# Swapping side chains on a nanobody against transcription factor E

A tryptophan stands where a serine-rich loop runs into a strand in our target, the HTH TFE/IIEalpha-type domain of transcription factor E from Methanococcoides burtonii.

Target sequence: NDPVVRGYLLQLIGEEGIEMIENMPEGEVTDEQIAEASGVMLNIVRRTLFIMNENNLAVCRRERDSSSGWLTYLWQLDLSDIE

Starting nanobody: QVQLVESGGGLVQAGGSLRLSCAASGLTLSRYLMAWFRRAPGKEREFVAAIEWSDGDTYYADSVKGRFTISRDHAKNTVSLQMNSLRPEDTAVYYCAALLLGFTANVRDPSDYDYWGQGTRVTVSA

The predicted pose of the binder on its target:
Amino acid sequence: NDPVVRGYLLQLIGEEGIEMIENMPEGEVTDEQIAEASGVMLNIVRRTLFIMNENNLAVCRRERDSSSGWLTYLWQLDLSDIE
Amino acid sequence: QVQLVESGGGLVQAGGSLRLSCAASGLTLSRYLMAWFRRAPGKEREFVAAIEWSDGDTYYADSVKGRFTISRDHAKNTVSLQMNSLRPEDTAVYYCAALLLGFTANVRDPSDYDYWGQGTRVTVSA
Repeated sequence: NDPVVRGYLLQLIGEEGIEMIENMPEGEVTDEQIAEASGVMLNIVRRTLFIMNENNLAVCRRERDSSSGWLTYLWQLDLSDIE
Repeated sequence: QVQLVESGGGLVQAGGSLRLSCAASGLTLSRYLMAWFRRAPGKEREFVAAIEWSDGDTYYADSVKGRFTISRDHAKNTVSLQMNSLRPEDTAVYYCAALLLGFTANVRDPSDYDYWGQGTRVTVSA
């Protein structure tokens, strides 16, 4: 990618965050699917997703089953603002 | 530092009402679901009710539906549990808890919650 964009992302999310982005599956995926696909530890994936969401670089869609109590979040990158 | 502090517990006769309150500090509540759990003597923690801070969606255990109401106050950073038509089986220590949203979780499962208060005791006498 663009070296300036990569430098910005590196400072924002670190080396492991870059690894996450580079190996993230296409489409809408759970945090657990991202961790499995990228090899990045789940706690790092979660922190990275929040940082990216706070910077409008990732979005999520919630699926809720209120009768059972299950919540599922499906994540997707949105890098359009920095490309 | 995160703190959840419950208040409002006490002794009440069956059929009576109590209102519990949970004051939260050290959290940005917009990313959290807030819940009440309870533990009767000799039992495991049991889900009572939950509310998503941002959108106000609620969850209730079947045993309390229609009797208990969970609510939030954005200005005070508090969550409340209005308990009506109380029964002796509602006797327990009630705990406030917070679950970080954004990841797959079950709101009824205490092991999915990140922060817990110290509890407030509710005793319902016959």

Structures and outcomes here are computed rather than measured, with each effect reflecting how a prediction model rates the interface. Numbering is sequential along each chain, so positions from 100 upward always belong to the binder.

That tryptophan is target Trp70. The binder's CDR3 loop lies against it, pairing backbone to backbone with target Gly69 and Leu71, and also reaches helical target residues Asp31, Arg46 and Phe50. CDR2 offers acidic side chains to target Arg62 and Arg64. Each trial edits the working design, meaning the best so far.

## Trial 1: D57S/G102F/A105G

D57S/G102F/A105G ranks worse than the start. Phe102 gains packing against target Phe50, Asn53 and Trp75, and Gly105 keeps its backbone bond. However, binder positions 55 and 57 lose their salt bridges, and binder Arg31 leaves target Phe50 and Asn53. These losses may outweigh the new packing.

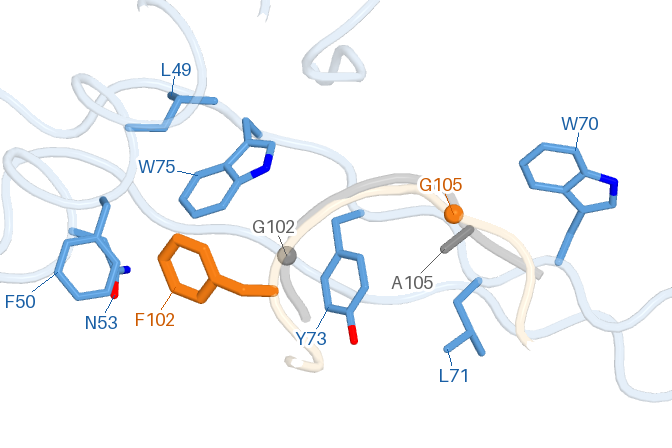
G102F/A105G near target Phe50, Trp70 and Trp75, with old side chains gray, new ones orange and target residues blue. Dashes in these pictures mark polar contacts in a single prediction; the text goes by what most predictions agree on, which may be fewer bonds.

## Trial 2: L100M/G102W/F103Y

L100M/G102W/F103Y is predicted to be deleterious. Leu100 and Phe103 both rested on target Phe50, but the variant cannot be placed reliably. Crowding by the larger aromatic side chains is only a guess.

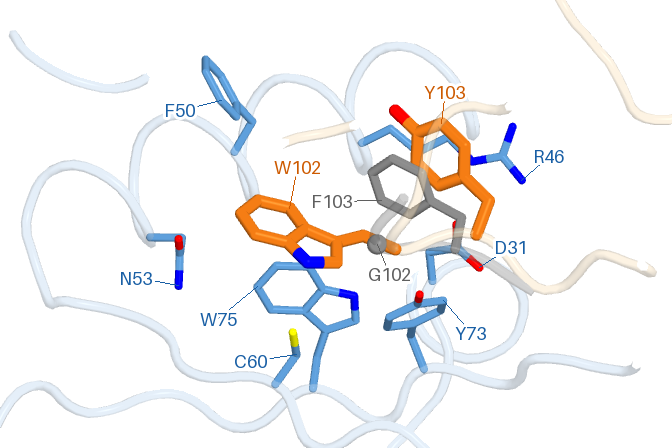
F103Y/G102W beside target Arg46, Phe50 and Trp75.

## Trial 3: G102E/A105K/V107H

G102E/A105K/V107H is predicted to bind far worse. The original residues made backbone hydrogen bonds to target Trp75, Leu71 and Gly69, respectively. The new pose is uncertain, but larger polar side chains may fit poorly where the chains approach so closely.

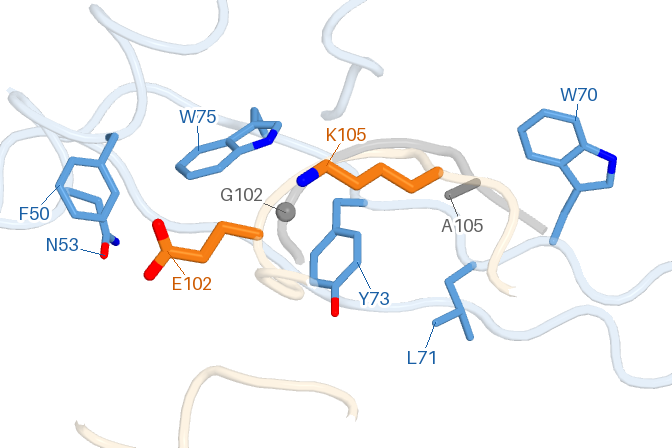
G102E/A105K with target Trp70, Leu71 and Trp75.

## Trial 4: D57S/G102M/R108F

D57S/G102M/R108F ranks far better and becomes the working design. Met102 lies against target Phe50, Asn53 and Trp75 while retaining the backbone bond to Trp75. Phe108 settles on target Ser68 and Gly69, which arginine only grazed. Binder Ser57 replaces a salt bridge to target Arg64 with a hydrogen bond.

Flexible methionine plausibly suits the aromatic patch, and a flat ring can lie over a glycine-containing loop, but no swap is isolated here.

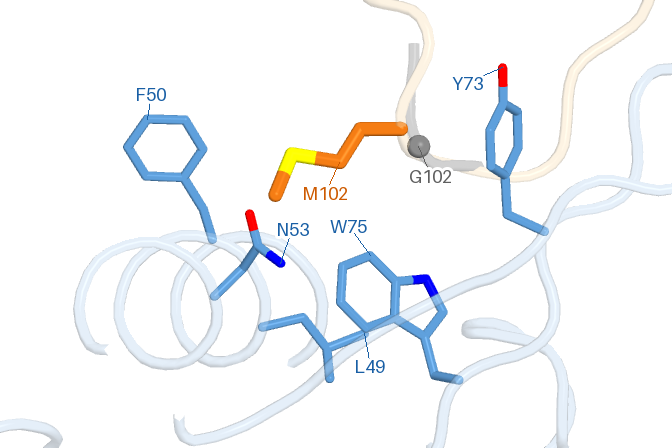
G102M among target Phe50, Asn53, Tyr73 and Trp75.

## Trial 5: R31L/F103N/D114E

R31L/F103N/D114E is predicted to be slightly beneficial and is carried forward. Binder position 31 trades its current salt bridge with target Glu54 for hydrophobic contact with target Phe50. Asn103 keeps only target Arg46 from phenylalanine's broader footprint, and Glu114 has no lasting target contact. The Thr104 backbone gains a bond to target Asp31, while Met102 loses its bond to target Trp75. These exchanges may nearly cancel.

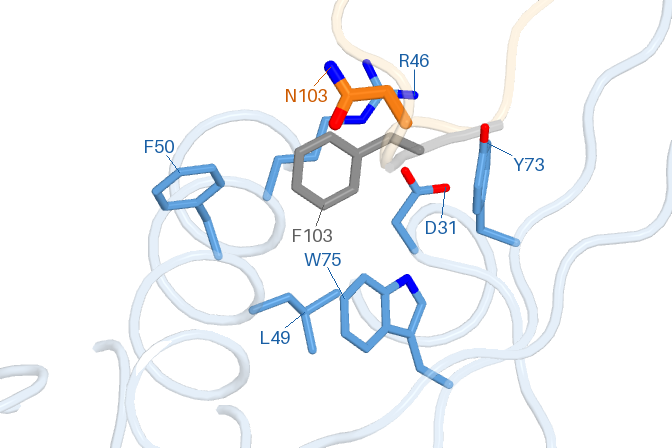
F103N near target Asp31, Arg46 and Leu49.

## Trial 6: S57D/M102L/N103W

With S57D/M102L/N103W, the design ranks far worse. Binder Asp57 restores its salt bridge, and Trp103 covers target Asp31, Arg46, Leu49 and Trp75. Yet Leu102 only brushes the aromatic patch, and Thr104 loses its backbone bonds to target Asp31 and Arg46. The bulky indole may displace the loop around it.

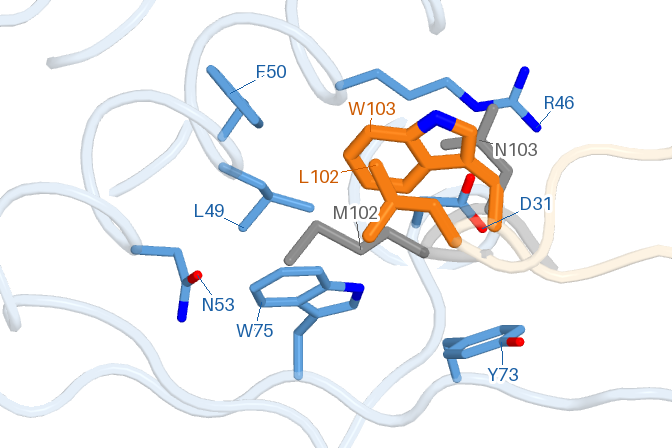
N103W/M102L with target Arg46, Phe50 and Trp75.

## Trial 7: M102N/N106Q/F108N

M102N/N106Q/F108N is predicted to be strongly deleterious. Polar amides replace the packing side chains at 102 and 108. Glutamine also lengthens position 106, whose asparagine bonded to the backbone of target Ser68. Any of these could matter, and no dependable pose emerges to separate them.

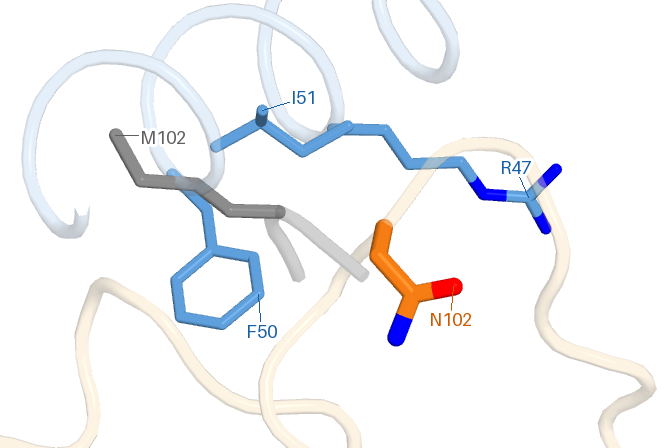
M102N near target Arg47, Phe50 and Ile51, with the old binder laid onto the new pose.

## Trial 8: S57Y/Y59V/N106E

Predicted binding is far worse for S57Y/Y59V/N106E. Binder Ser57 and Tyr59 both hydrogen-bonded to target Arg64. Glutamate at 106, unlike asparagine, cannot donate a side-chain hydrogen bond to a backbone carbonyl. Lost polar contacts are a reasonable inference, though the new arrangement is unresolved.

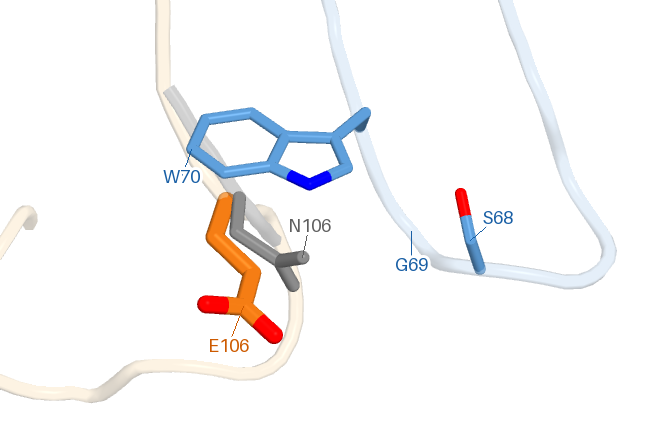
N106E beside target Ser68, Gly69 and Trp70.

## Trial 9: M102G/N103F/N106P

M102G/N103F/N106P ranks far worse, with no trustworthy pose. Positions 102 and 103 return to their starting residues, while proline removes the Asn106 amide and constrains the backbone between the strand-pairing Ala105 and Val107. Proline is therefore a suspect, although it is not tested alone.

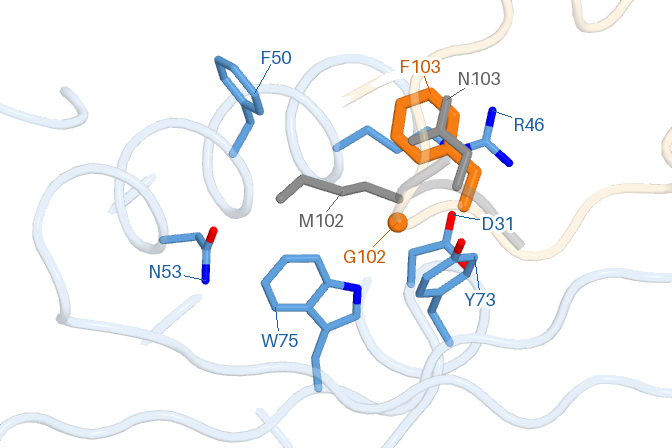
M102G/N103F near target Arg46, Phe50 and Trp75.

## Trial 10: N103F/F108R/E114D

N103F/F108R/E114D is predicted to be roughly neutral and is not kept. Phe103 regains its broad packing, and Arg108 replaces ring contact with hydrogen bonds to the backbone of target Ser67 and Ser68. Asp114 makes no steady contact, and binder Leu31 leaves target Phe50. Different sets of contacts can evidently rank alike.

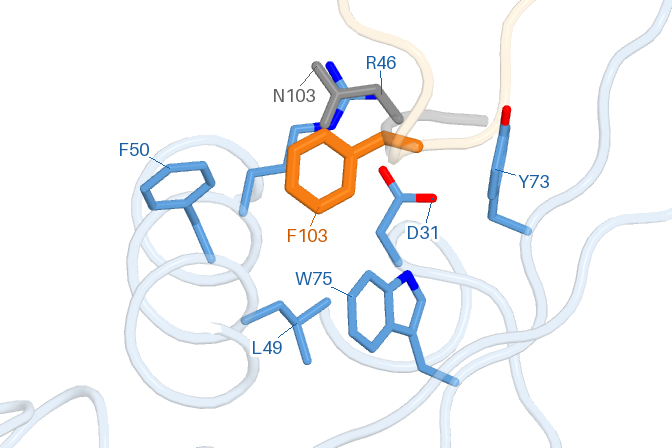
N103F among target Asp31, Arg46, Leu49 and Trp75.

## Trial 11: M102L

M102L ranks about the same, so methionine stays. Leucine gives up target Phe50 and Asn53 but lies against target Tyr73 and Trp75, with a backbone bond to the tyrosine. This swap alone therefore seems unlikely to explain trial 6.

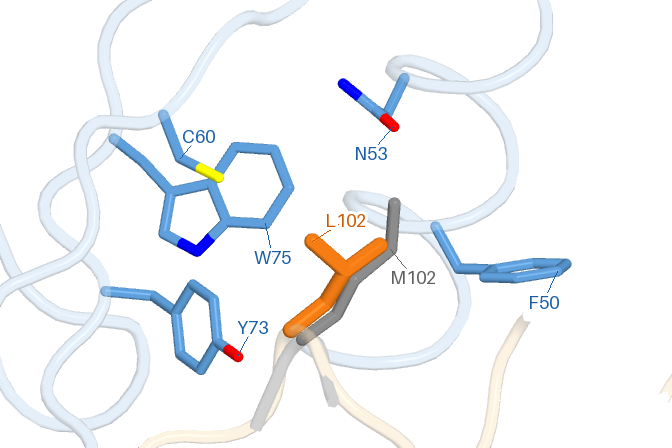
M102L beside target Phe50, Tyr73 and Trp75.

## Trial 12: N103F/N106E/V107I

N103F/N106E/V107I is predicted to bind worse. Phe103 packs more widely than asparagine, and Ile107 preserves valine's contacts. Glu106 still touches target Trp70 but loses target Ser68 and Gly69, while binder Ser57 loses its bond to target Arg64. The added packing apparently fails to compensate.

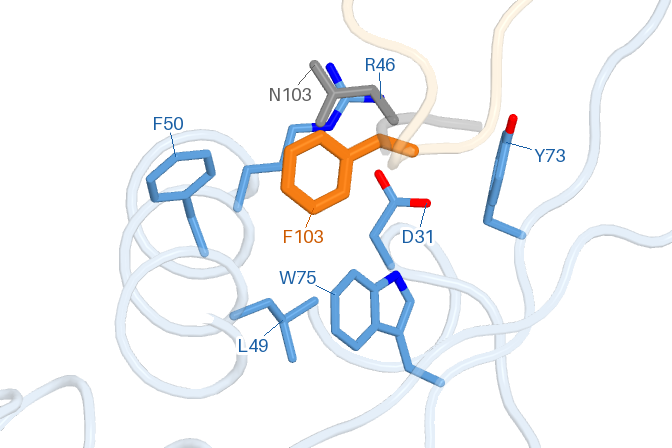
N103F with target Asp31, Arg46 and Trp75.

## Trial 13: L101Y

On its own, L101Y ranks far worse. Tyrosine keeps the backbone bond to target Tyr73 and adds packing on that residue, while Val107 loses its packing on target Gly69. These modest changes do not explain so large a drop.

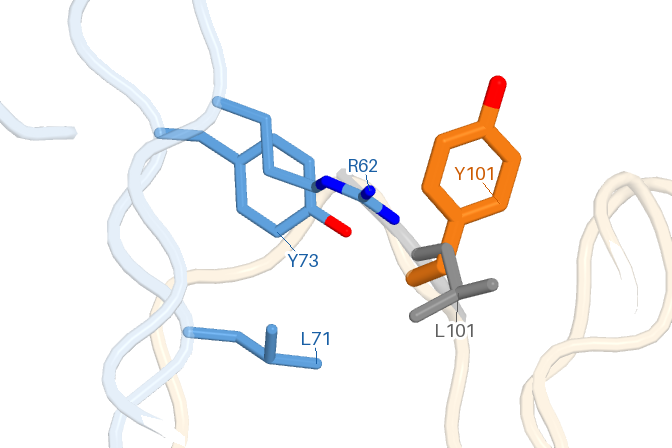
L101Y near target Arg62, Leu71 and Tyr73.

## Trial 14: N106T

N106T is predicted to be strongly deleterious, and the binder's placement becomes uncertain. Asparagine bonded to the backbone of target Ser68 while resting on target Gly69 and Trp70. Designs with glutamine, glutamate or proline here also fell back, suggesting that both the amide and its reach matter.

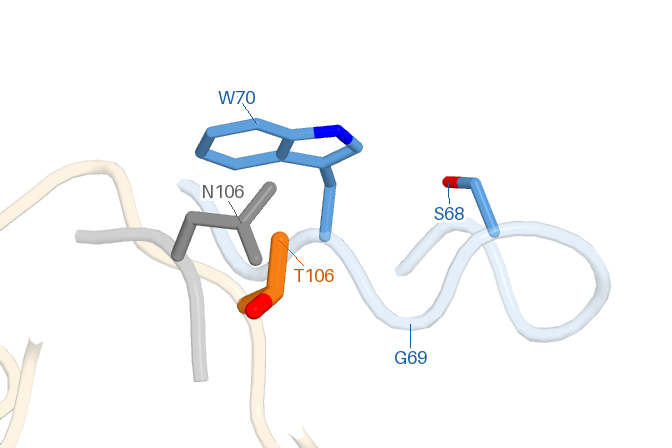
N106T with target Ser68, Gly69 and Trp70.

## Trial 15: M102G

M102G is predicted to be about neutral and is not adopted. Glycine gives up methionine's packing but makes a backbone bond to target Tyr73. The side chain thus seems dispensable here, a warning against crediting it for the gain in trial 4.

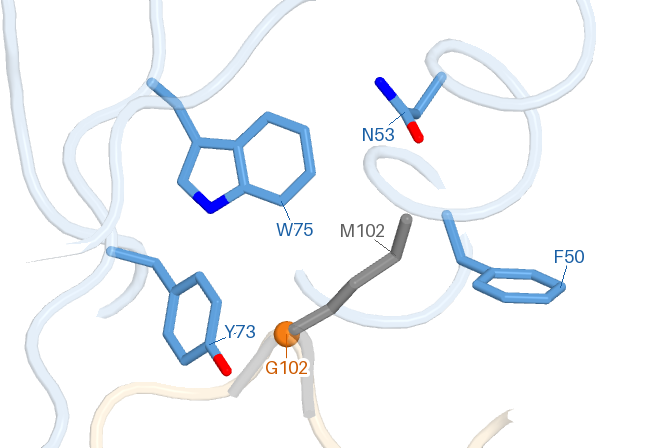
M102G near target Phe50, Asn53, Tyr73 and Trp75.

## Trial 16: A105L

A105L is predicted to bind far worse. Alanine paired its backbone with target Leu71, whereas the variant yields no reliable pose. Since glycine kept that bond in trial 1, leucine may simply be too large for the chains to meet.

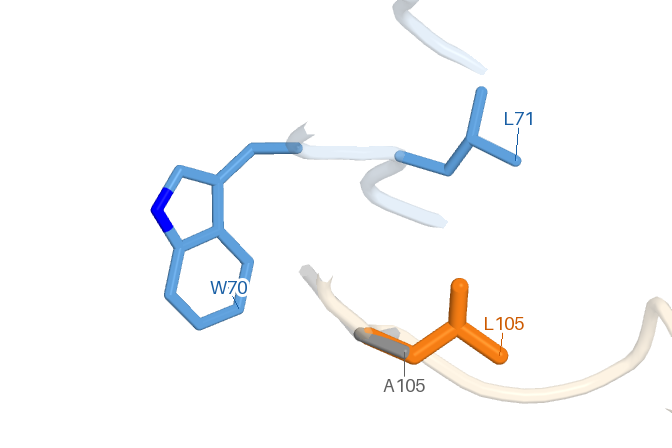
A105L beside target Trp70 and Leu71.

## Trial 17: M34I/M102G/N103F

Together, M34I/M102G/N103F rank far worse. Packing disappears at 102 and widens at 103, while Leu101 and Thr104 lose backbone bonds to target Tyr73 and Asp31, respectively. Binder position 34 has no steady target contact before or after. The other swaps each appeared in a neutral trial, so either their combination or an indirect effect of M34I may be responsible.

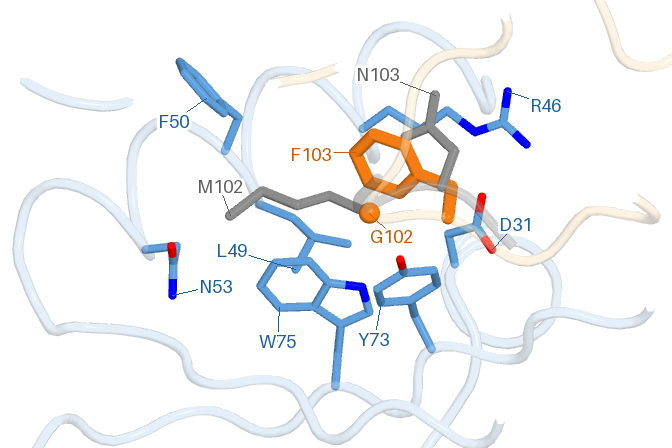
N103F/M102G among target Asp31, Arg46, Phe50 and Trp75.

## Trial 18: L100K

L100K ranks better and joins the working design. Leucine had no lasting target contact by this stage, and lysine only skims target Phe50. Nearby, Met102 gains packing on target Tyr73 and takes over from Leu101 in bonding to it through the backbone. The benefit may come from a shift in the loop, as lysine's own contacts do not explain it.

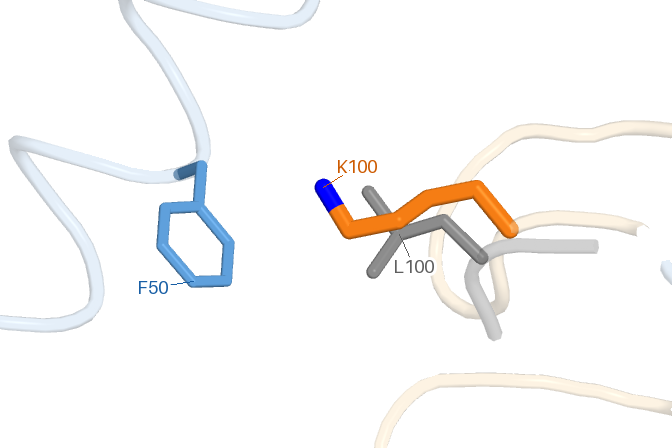
L100K beside target Phe50.

## Trial 19: T104V/N106E/F108Y

T104V/N106E/F108Y is predicted to be strongly deleterious. Valine lacks the hydroxyl with which Thr104 bonded to the backbone of target Tyr73. Glutamate removes the Asn106 amide, and tyrosine adds a hydroxyl to the ring that lay on the target's loop. With the pose unresolved, blame cannot be divided.

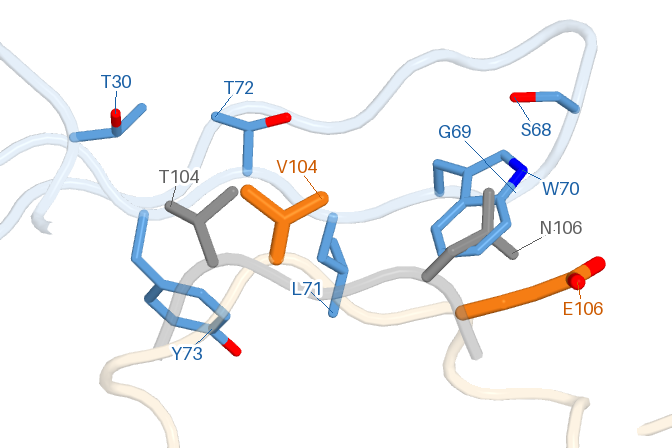
T104V/N106E near target Ser68, Trp70, Thr72 and Tyr73.

## The resulting design

The best design is that of trial 18, carrying R31L/D57S/L100K/G102M/F103N/R108F/D114E. It ranks far better than the start, and its interface is predicted with confidence.

Final sequence: QVQLVESGGGLVQAGGSLRLSCAASGLTLSLYLMAWFRRAPGKEREFVAAIEWSDGSTYYADSVKGRFTISRDHAKNTVSLQMNSLRPEDTAVYYCAALKLMNTANVFDPSDYEYWGQGTRVTVSA

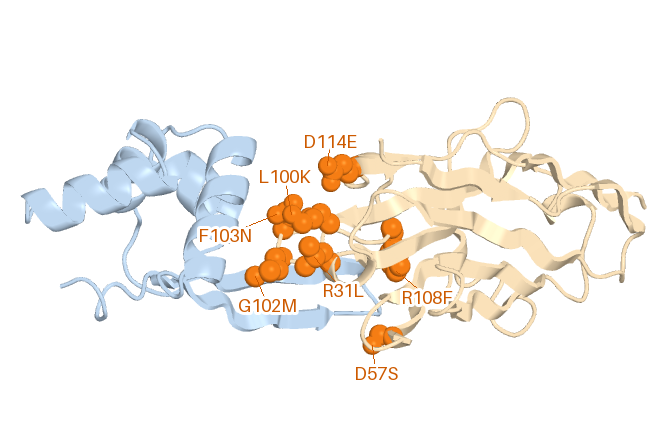
The whole final complex, with the target pale blue, the binder pale orange and side chains that differ from the start as orange spheres.

## What this target wants from a binder

The predictions favor a CDR3 that pairs closely with the target strand around Trp70. That means a small alanine at 105, asparagine at 106 to reach the backbone of target Ser68, and a branched hydrophobic residue such as valine at 107. Thr104 bonds through both backbone and hydroxyl, though it is never tested alone.

Around this core, the favored design places binder Leu31 on target Phe50 and Phe108 on the serine-rich loop. Binder Glu52, Ser57 and Tyr59 offer acidic, polar and aromatic partners to the target's arginines. Position 102 accepts methionine, leucine or glycine, position 103 can hold asparagine or, in some combinations, phenylalanine, and lysine is preferred over leucine at 100.

The predictions argue against leucine at 105, tyrosine at 101 and replacing Asn106, and less directly against tryptophan at 102 or 103. Added packing is not by itself a sign of better predicted binding, especially when hydrogen bonds are lost along with it.